The binder covers a largely helical face of a cellulase from Acidithiobacillus ferrivorans, where aromatic and aliphatic side chains lie beside loops and a few arginines. The binder is a 65-residue miniprotein with two helices.

Target sequence: MAAHLPGFIKAVSPHGFAPDWVAYSPQEGYHLAPQGADGSYNAIRVYLWAGMSNPDTPGAQRILDSVSGMANYLQSHLLPPVSENWQTGATSGTGPTGFSAALIPYLMQKNMNPAVHNQWLRLNADYDRADGLYGKTAHYYDQNLALFALGWVYHTIRFDRNGELKPSWSNRKQ

Starting binder: MDEFERELEELYRELLELREEYARRDADDEEDAEEELLELFAGMDAMFDRFERLFREFIERRRRQ

Predicted complex (target, then binder):
Amino acid sequence: MAAHLPGFIKAVSPHGFAPDWVAYSPQEGYHLAPQGADGSYNAIRVYLWAGMSNPDTPGAQRILDSVSGMANYLQSHLLPPVSENWQTGATSGTGPTGFSAALIPYLMQKNMNPAVHNQWLRLNADYDRADGLYGKTAHYYDQNLALFALGWVYHTIRFDRNGELKPSWSNRKQ
Amino acid sequence: MDEFERELEELYRELLELREEYARRDADDEEDAEEELLELFAGMDAMFDRFERLFREFIERRRRQ
């Protein structure tokens, strides 16, 4: 959804997978962008932001419902795909560890505790090397995904229903 | 370290301000709550990209010491 075209997530996620890019014209409506039909490194943030949203925020539940394809996939697969075709629903590959982290808030909002646990186990196995520096294959993008997702899980960037930020790190003396 | 933590706090404060601005707007545009929330997501994307650049710079400074 990086193009920010007019319209709703449901219209561009007919199989429940968010796209990286879509195109729009009055004649065709939403259609294939020059960048292709894949949802991958841009699309993963749609799930992340939707999962981090307050469930009472207008529109949040509709977006979560519109991208349920990822949740359905993770009912029968341990790890997320690296890409999904938004037009066909086809999936391929295995996303990096940052994708597992980004999906934790989303899966928690979906009440999918086994899938949450699987992503958490993967994340923990990879973070034993993150002693202030990321490991040999870590991309800054994956680290950034994990930072936002874990910040939400541990209430570092959680907003209450009054819009107040509740950073958990502000309560620690370290 | 202190500079990185200060930049992080500033980013989260900007995120809070963006969300508060968004909440003030939502009542006038009927049934486009999803579209308004997607504009918030776009703001969060921009902050995500900004933080990635800060984080890269922080790591590279540590490696030079």
């Amino acid at each position: 959804m990086a193009a920010h075209l007019p319209g709703f997530i449901k219209a561009v996620s007919p199989h429940g997978f968010a796209p990286d890019w879509v195109a729009y014209s009055p004649q065709e409506g939403y259609h294939l962008a020059p960048q292709g039909a894949d949802g991958s490194y841009n699309a993963i943030r749609v799930y992340l932001w939707a999962g981090m949203s307050n469930p009472d925020t207008p529109g949040a539940q509709r977006i979560l419902d519109s991208v349920s394809g990822m949740a359905n996939y993770l009912q029968s697969h341990l790890l997320p795909p690296v890409s999904e075709n938004w037009q066909t629903g086809a999936t391929s590959g295995t996303g990096p560890t940052g994708f597992s982290a980004a999906l934790i808030p989303y899966l928690m909002q979906k009440n999918m505790n086994p899938a949450v646990h699987n992503q958490w186990l993967r994340l923990n196995a990879d973070y034993d090397r993150a002693d202030g520096l990321y490991g040999k294959t870590a991309h800054y993008y994956d680290q950034n995904l994990a930072l936002f997702a874990l910040g939400w899980v541990y209430h570092t960037i959680r907003f209450d229903r009054n819009g107040e930020l509740k950073p958990s790190w502000s309560n620690r003396k370290q | 370290m202190d500079e990185f933590e200060r930049e992080l706090e500033e980013l989260y404060r900007e995120l809070l301000e963006l969300r508060e601005e968004y909440a003030r707007r939502d009542a006038d545009d009927e049934e486009d709550a999803e579209e308004e929330l997607l504009e918030l997501f776009a703001g969060m994307d921009a902050m995500f990209d900004r933080f990635e650049r800060l984080f890269r710079e922080f790591i590279e400074r540590r490696r030079r010491q």

Nothing here has been assayed: the structures and all effects on binding are computed. Each variant is compared with the parent sequence, the best design up to that point.

Would A to H at position 42 strengthen the binder's grip?

Prediction: No, binding stays roughly where it was. Neither side chain makes steady contact with the target from this spot on the second helix. Elsewhere, binder E34 gains contacts with target G7 and F8, while binder I59 leaves target L133. The change is not kept.

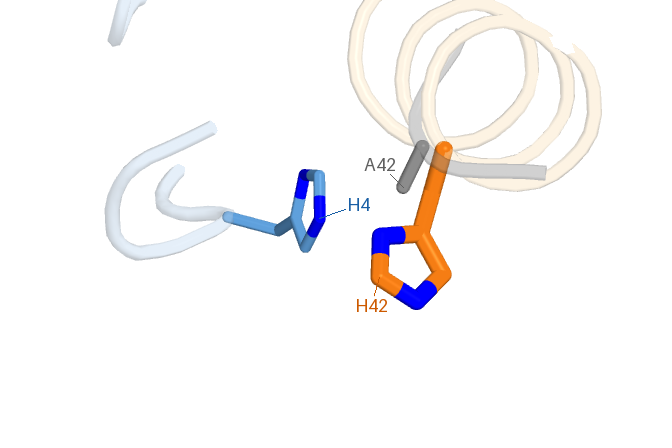
A to H at position 42 near target H4, with the old side chain gray, the new one orange and the target blue. Only one of the repeated predictions is pictured each time, with dashes for its possible hydrogen bonds; some don't hold up in repeat predictions, and the text doesn't count them.

In your view, is F to L at position 41 a gain or a loss for binding?

Prediction: Seemingly a loss. Binder F41, midway along the second helix, packs against target W49, A50 and I63. Leucine is hydrophobic too, but probably fills this space less well than the ring, and the variant cannot be placed on the target with confidence. F41 stays.

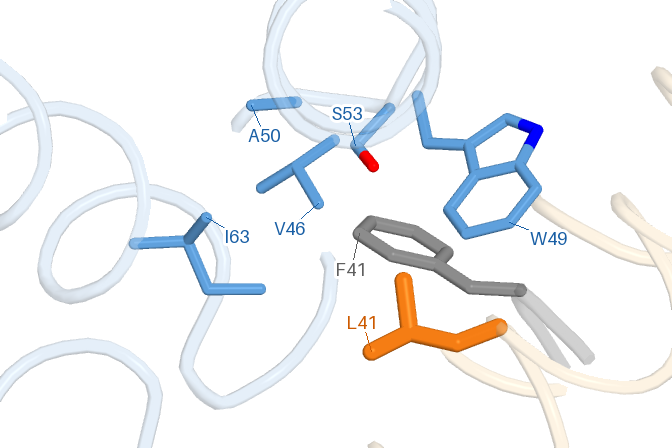
F to L at position 41, with target V46, W49, A50, S53 and I63.

Should I prioritize D to M at position 32 when choosing binders to make?

Prediction: No, deprioritize it; binding is expected to fall. Binder D32, early in the second helix, has no steady partner on the target, yet with methionine the binding arrangement becomes uncertain. The contacts do not explain why. D32 stays.

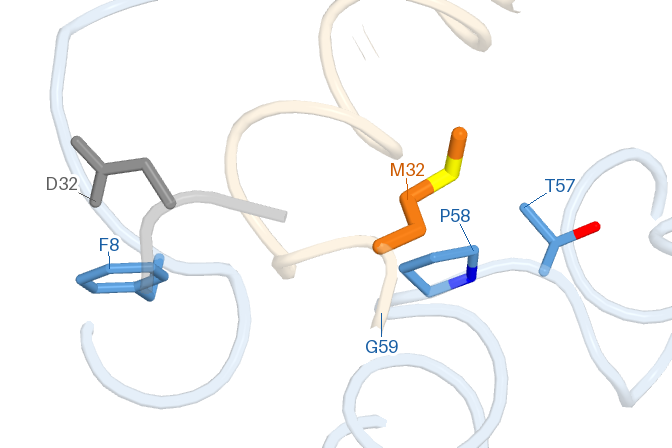
D to M at position 32, overlaid on the parent's pose, with target F8, T57, P58 and G59.

How would you describe the impact of R to M at position 56?

Prediction: Negligible, most likely. Late in the second helix, both side chains lie against target Y140, suggesting that the contact needs no positive charge. Binder D49 also gains a salt bridge to target R45, without evident benefit. The parent sequence stands.

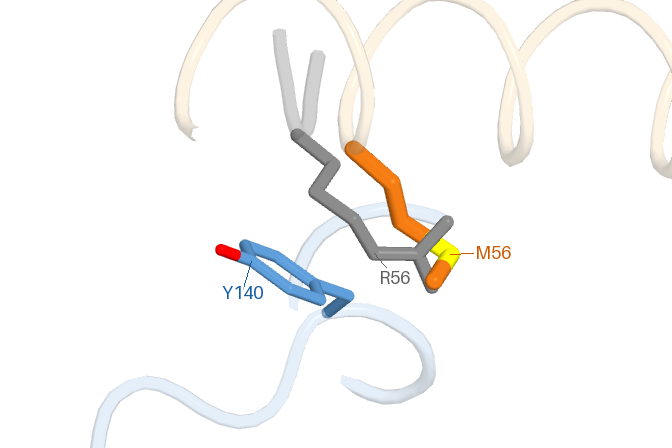
R to M at position 56, beside target Y140.

Is D to H at position 45 a stronger binder, a weaker binder, or no change?

Prediction: Weaker binder. From the second helix, binder D45 forms a salt bridge with target R45 and a hydrogen bond with target W49. Histidine is bulkier and lacks the negative charge, which may be why no reliable placement emerges. D45 stays.

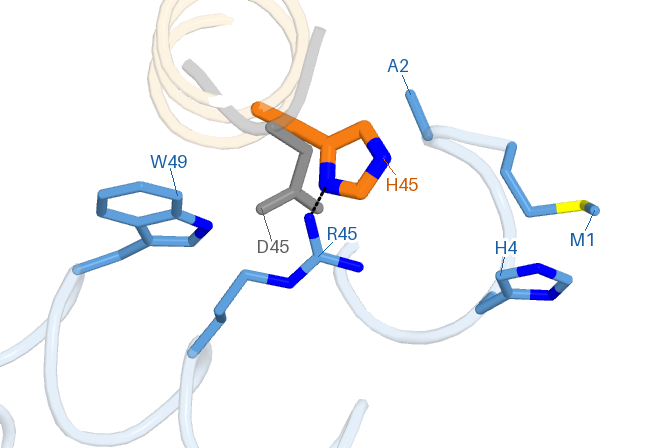
D to H at position 45, with target residues including R45 and W49.

Would E to P at position 34 tighten the binder's hold?

Prediction: No, it weakens the hold. Binder E34 pairs with target R62 and rests against target I63. Proline removes the charge and may distort the second helix, since it lacks a backbone NH. The variant's position on the target is uncertain, so these causes cannot be separated. E34 stays.

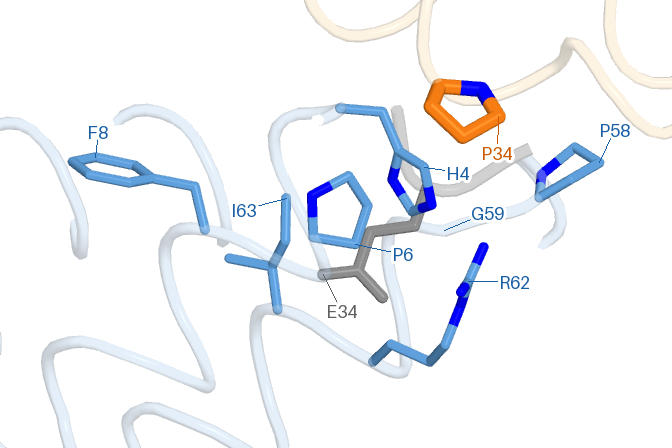
E to P at position 34, with target residues including F8, R62 and I63.

Does E to N at position 60 strike you as a gain or a loss?

Prediction: Seemingly neither; a wash. Near the end of the second helix, binder E60 only grazes target Y140, whereas asparagine hydrogen-bonds to it. A bond at this edge may gain little over bonding to water. The change is set aside.

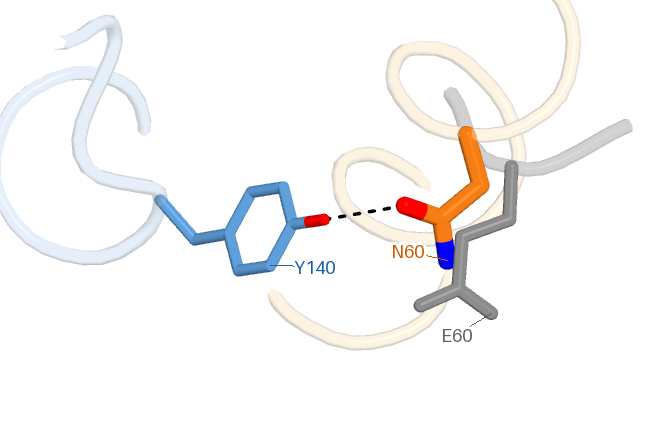
E to N at position 60, beside target Y140.

Should D to S at position 26 be a priority?

Prediction: No particular reason; modelled binding is about the same. Neither residue holds onto the target from the loop between the binder's helices. The binder does shift, bringing its Y22, E31 and E35 against target T57, P6 and H4 respectively, but to no clear advantage. D26 stays.

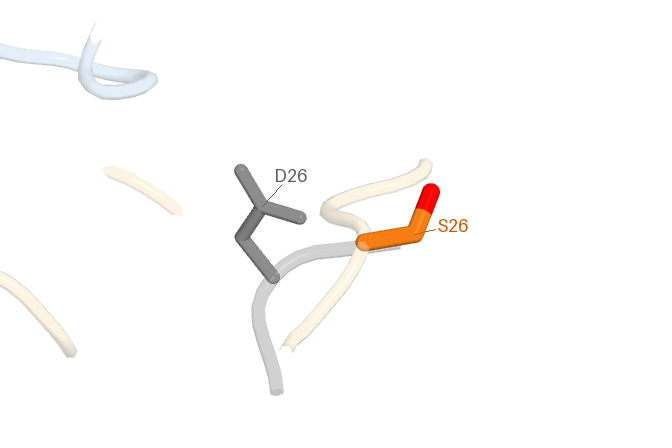
D to S at position 26, with the parent overlaid on the new pose and no target residue close enough to draw.

What impact would you expect from L to T at position 37?

Prediction: Positive, most likely. Binder L37, on the second helix, packs against target T57, G59, A60 and I63. Threonine gives up A60 but keeps the others and hydrogen-bonds to the backbone of G59. A small polar side chain plausibly suits this loop's exposed backbone. Elsewhere, binder Y12 bonds to the backbone of target L147, binder D49 pairs with target R45, and binder F55 meets target Y140. This variant becomes the parent sequence.

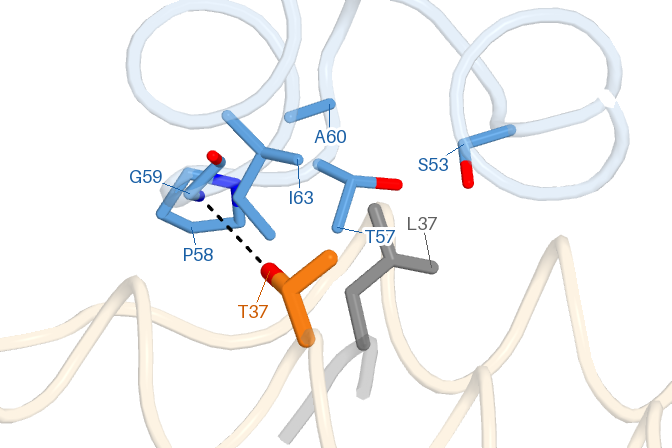
L to T at position 37, with target residues including T57, G59, A60 and I63.

Sort A to G at position 23: stronger binder, weaker binder, or no change?

Prediction: Weaker binder. Late in the first helix, binder A23 touches target N54 and D56, and glycine loses these contacts. Binder T37 also trades target T57 for A60. The missing methyl group and glycine's tendency to loosen helices could both contribute. A23 stays.

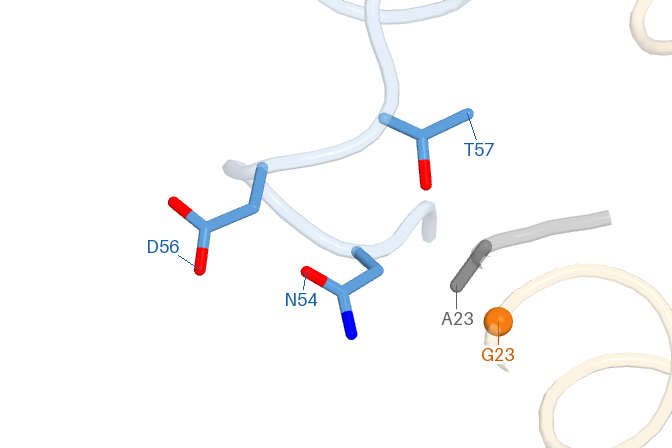
A to G at position 23, with target N54, D56 and T57.

Would L to H at position 38 strengthen the grip?

Prediction: No, it weakens the grip sharply. Binder L38, on the second helix, nestles against target I9 and I63. A polar ring is probably a poor match for these aliphatic side chains, and the variant finds no convincing fit on the target. L38 stays.

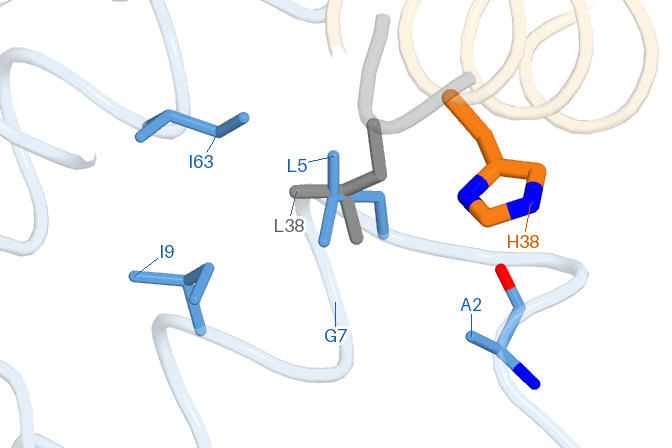
L to H at position 38, with target residues including I9 and I63.

Would you call F to V at position 51 a gain or a loss?

Prediction: Seemingly neither. Binder F51, on the second helix, contacts target L147 and F148, while valine contacts N144 and F148. The bond from binder Y12 to target L147 also disappears. Keeping a nonpolar side chain against F148 may be enough here. The parent sequence stands.

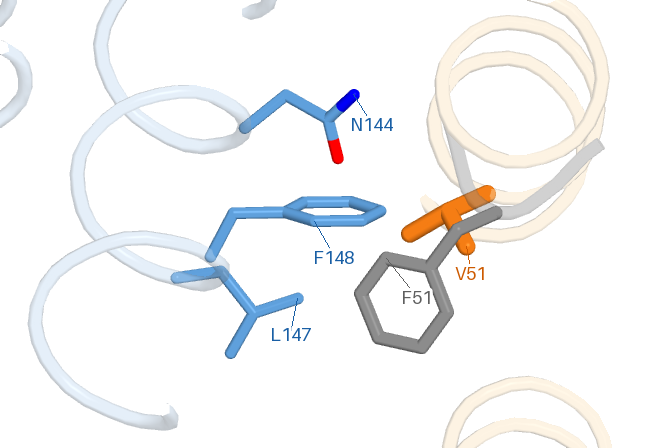
F to V at position 51, with target N144, L147 and F148.

Should I put Y to F at position 12 high on my list?

Prediction: Yes, prioritize it; binding is expected to rise. Binder Y12, on the first helix, touches target G151 and hydrogen-bonds to the backbone of target L147. Phenylalanine loses that bond, keeps G151 and adds packing against target F148, while binder F55 leaves target Y140. Without the hydroxyl, the ring may settle better into nonpolar surroundings. This variant is the new parent sequence.

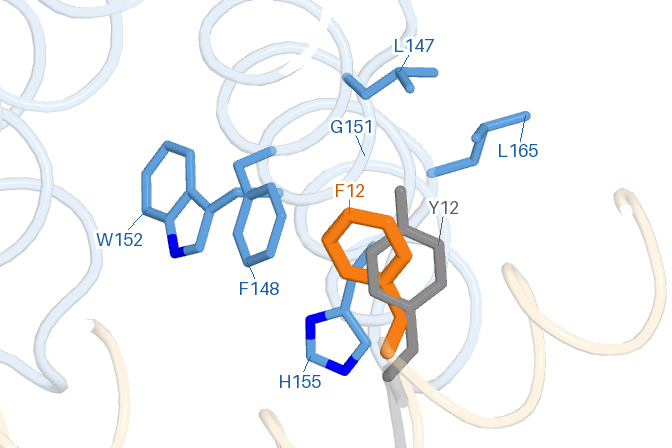
Y to F at position 12, with target residues including L147, F148 and G151.

How would you describe the effect of F to I at position 12?

Prediction: Strongly negative, most likely. Binder F12 lies against target F148 and G151, whereas isoleucine merely brushes target H155. Binder L11 and E52 also lose target F148 and Y141 respectively, and gains elsewhere do not compensate. Hydrophobicity alone seems insufficient; the site appears to need the reach and flat face of a ring. F12 stays.

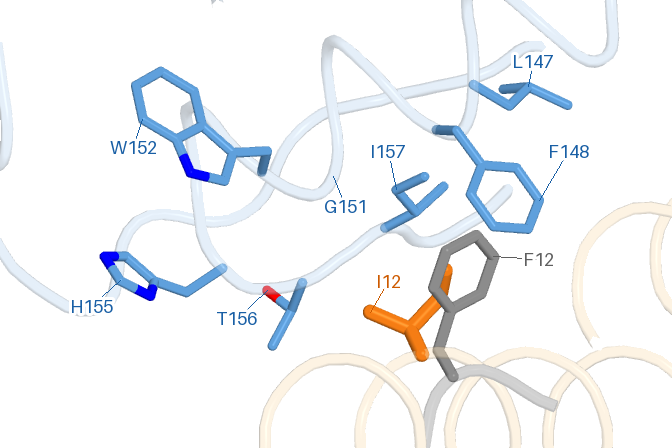
F to I at position 12, with target residues including F148, G151 and H155.

Which bin fits E to I at position 36: stronger binder, weaker binder, or no change?

Prediction: Stronger binder. Binder E36, on the second helix, has no steady target contact, but isoleucine packs against target P58, whose nonpolar ring plausibly suits it. Binder R25 also reaches that proline, and binder T37 bonds to its backbone. Binder E34 moves from target R62 and I63 to I9, so its salt bridge appears dispensable. This variant becomes the parent sequence.

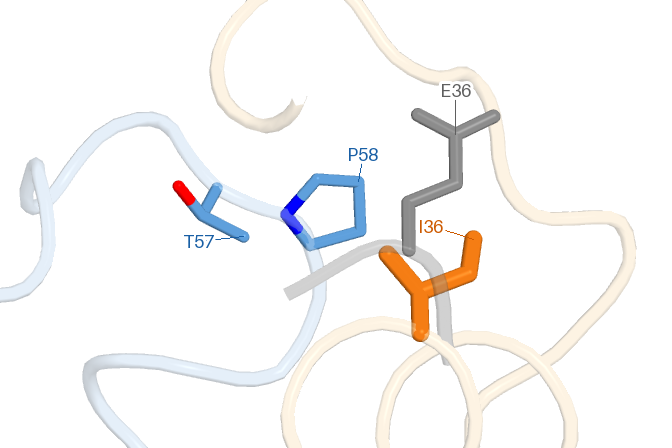
E to I at position 36, with target T57 and P58.

Would A to S at position 42 improve the binder's hold?

Prediction: No, binding stays roughly where it was. Binder A42 just skims target Y30, and serine makes no lasting contact. Binder R63 also leaves target Y134. As with histidine, this position seems to matter little. The change is not kept.

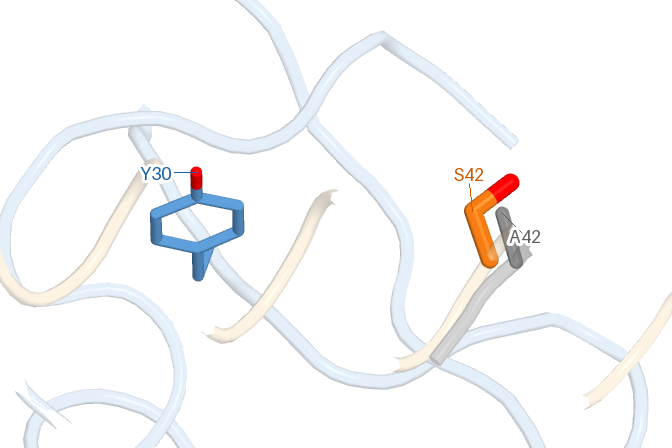
A to S at position 42, near target Y30.

The best design carries L to T at position 37, Y to F at position 12 and E to I at position 36. It is predicted to bind far better than the start, and its interface is modelled with confidence.

Final binder: MDEFERELEELFRELLELREEYARRDADDEEDAEEITLELFAGMDAMFDRFERLFREFIERRRRQ

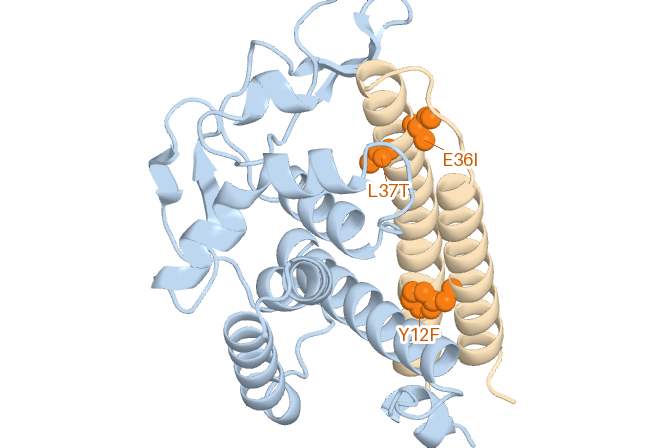
The final complex, with the target pale blue, the binder pale orange and the changed side chains as orange spheres.

For this target, the predictions favor a hydrophobic center, with binder L38 against target I63 and binder F41 against target W49, A50 and I63. Beside them, they favor an aspartate at binder position 45 to engage target R45 and W49. Binder F48 also packs broadly between target W49 and F148, though it was never varied.

At binder position 12, they favor phenylalanine against target F148 and G151, ahead of tyrosine and far ahead of isoleucine. Along the target loop around P58, they favor a nonpolar side chain at binder position 36 and a threonine at 37 that can bond to the backbone. Binder positions 26, 42, 51, 56 and 60 appear to tolerate the changes tried.

The predictions argue against histidine at binder position 38 or 45, losing the ring at 12 or 41, glycine at 23, proline at 34 and, for reasons that remain unclear, methionine at 32.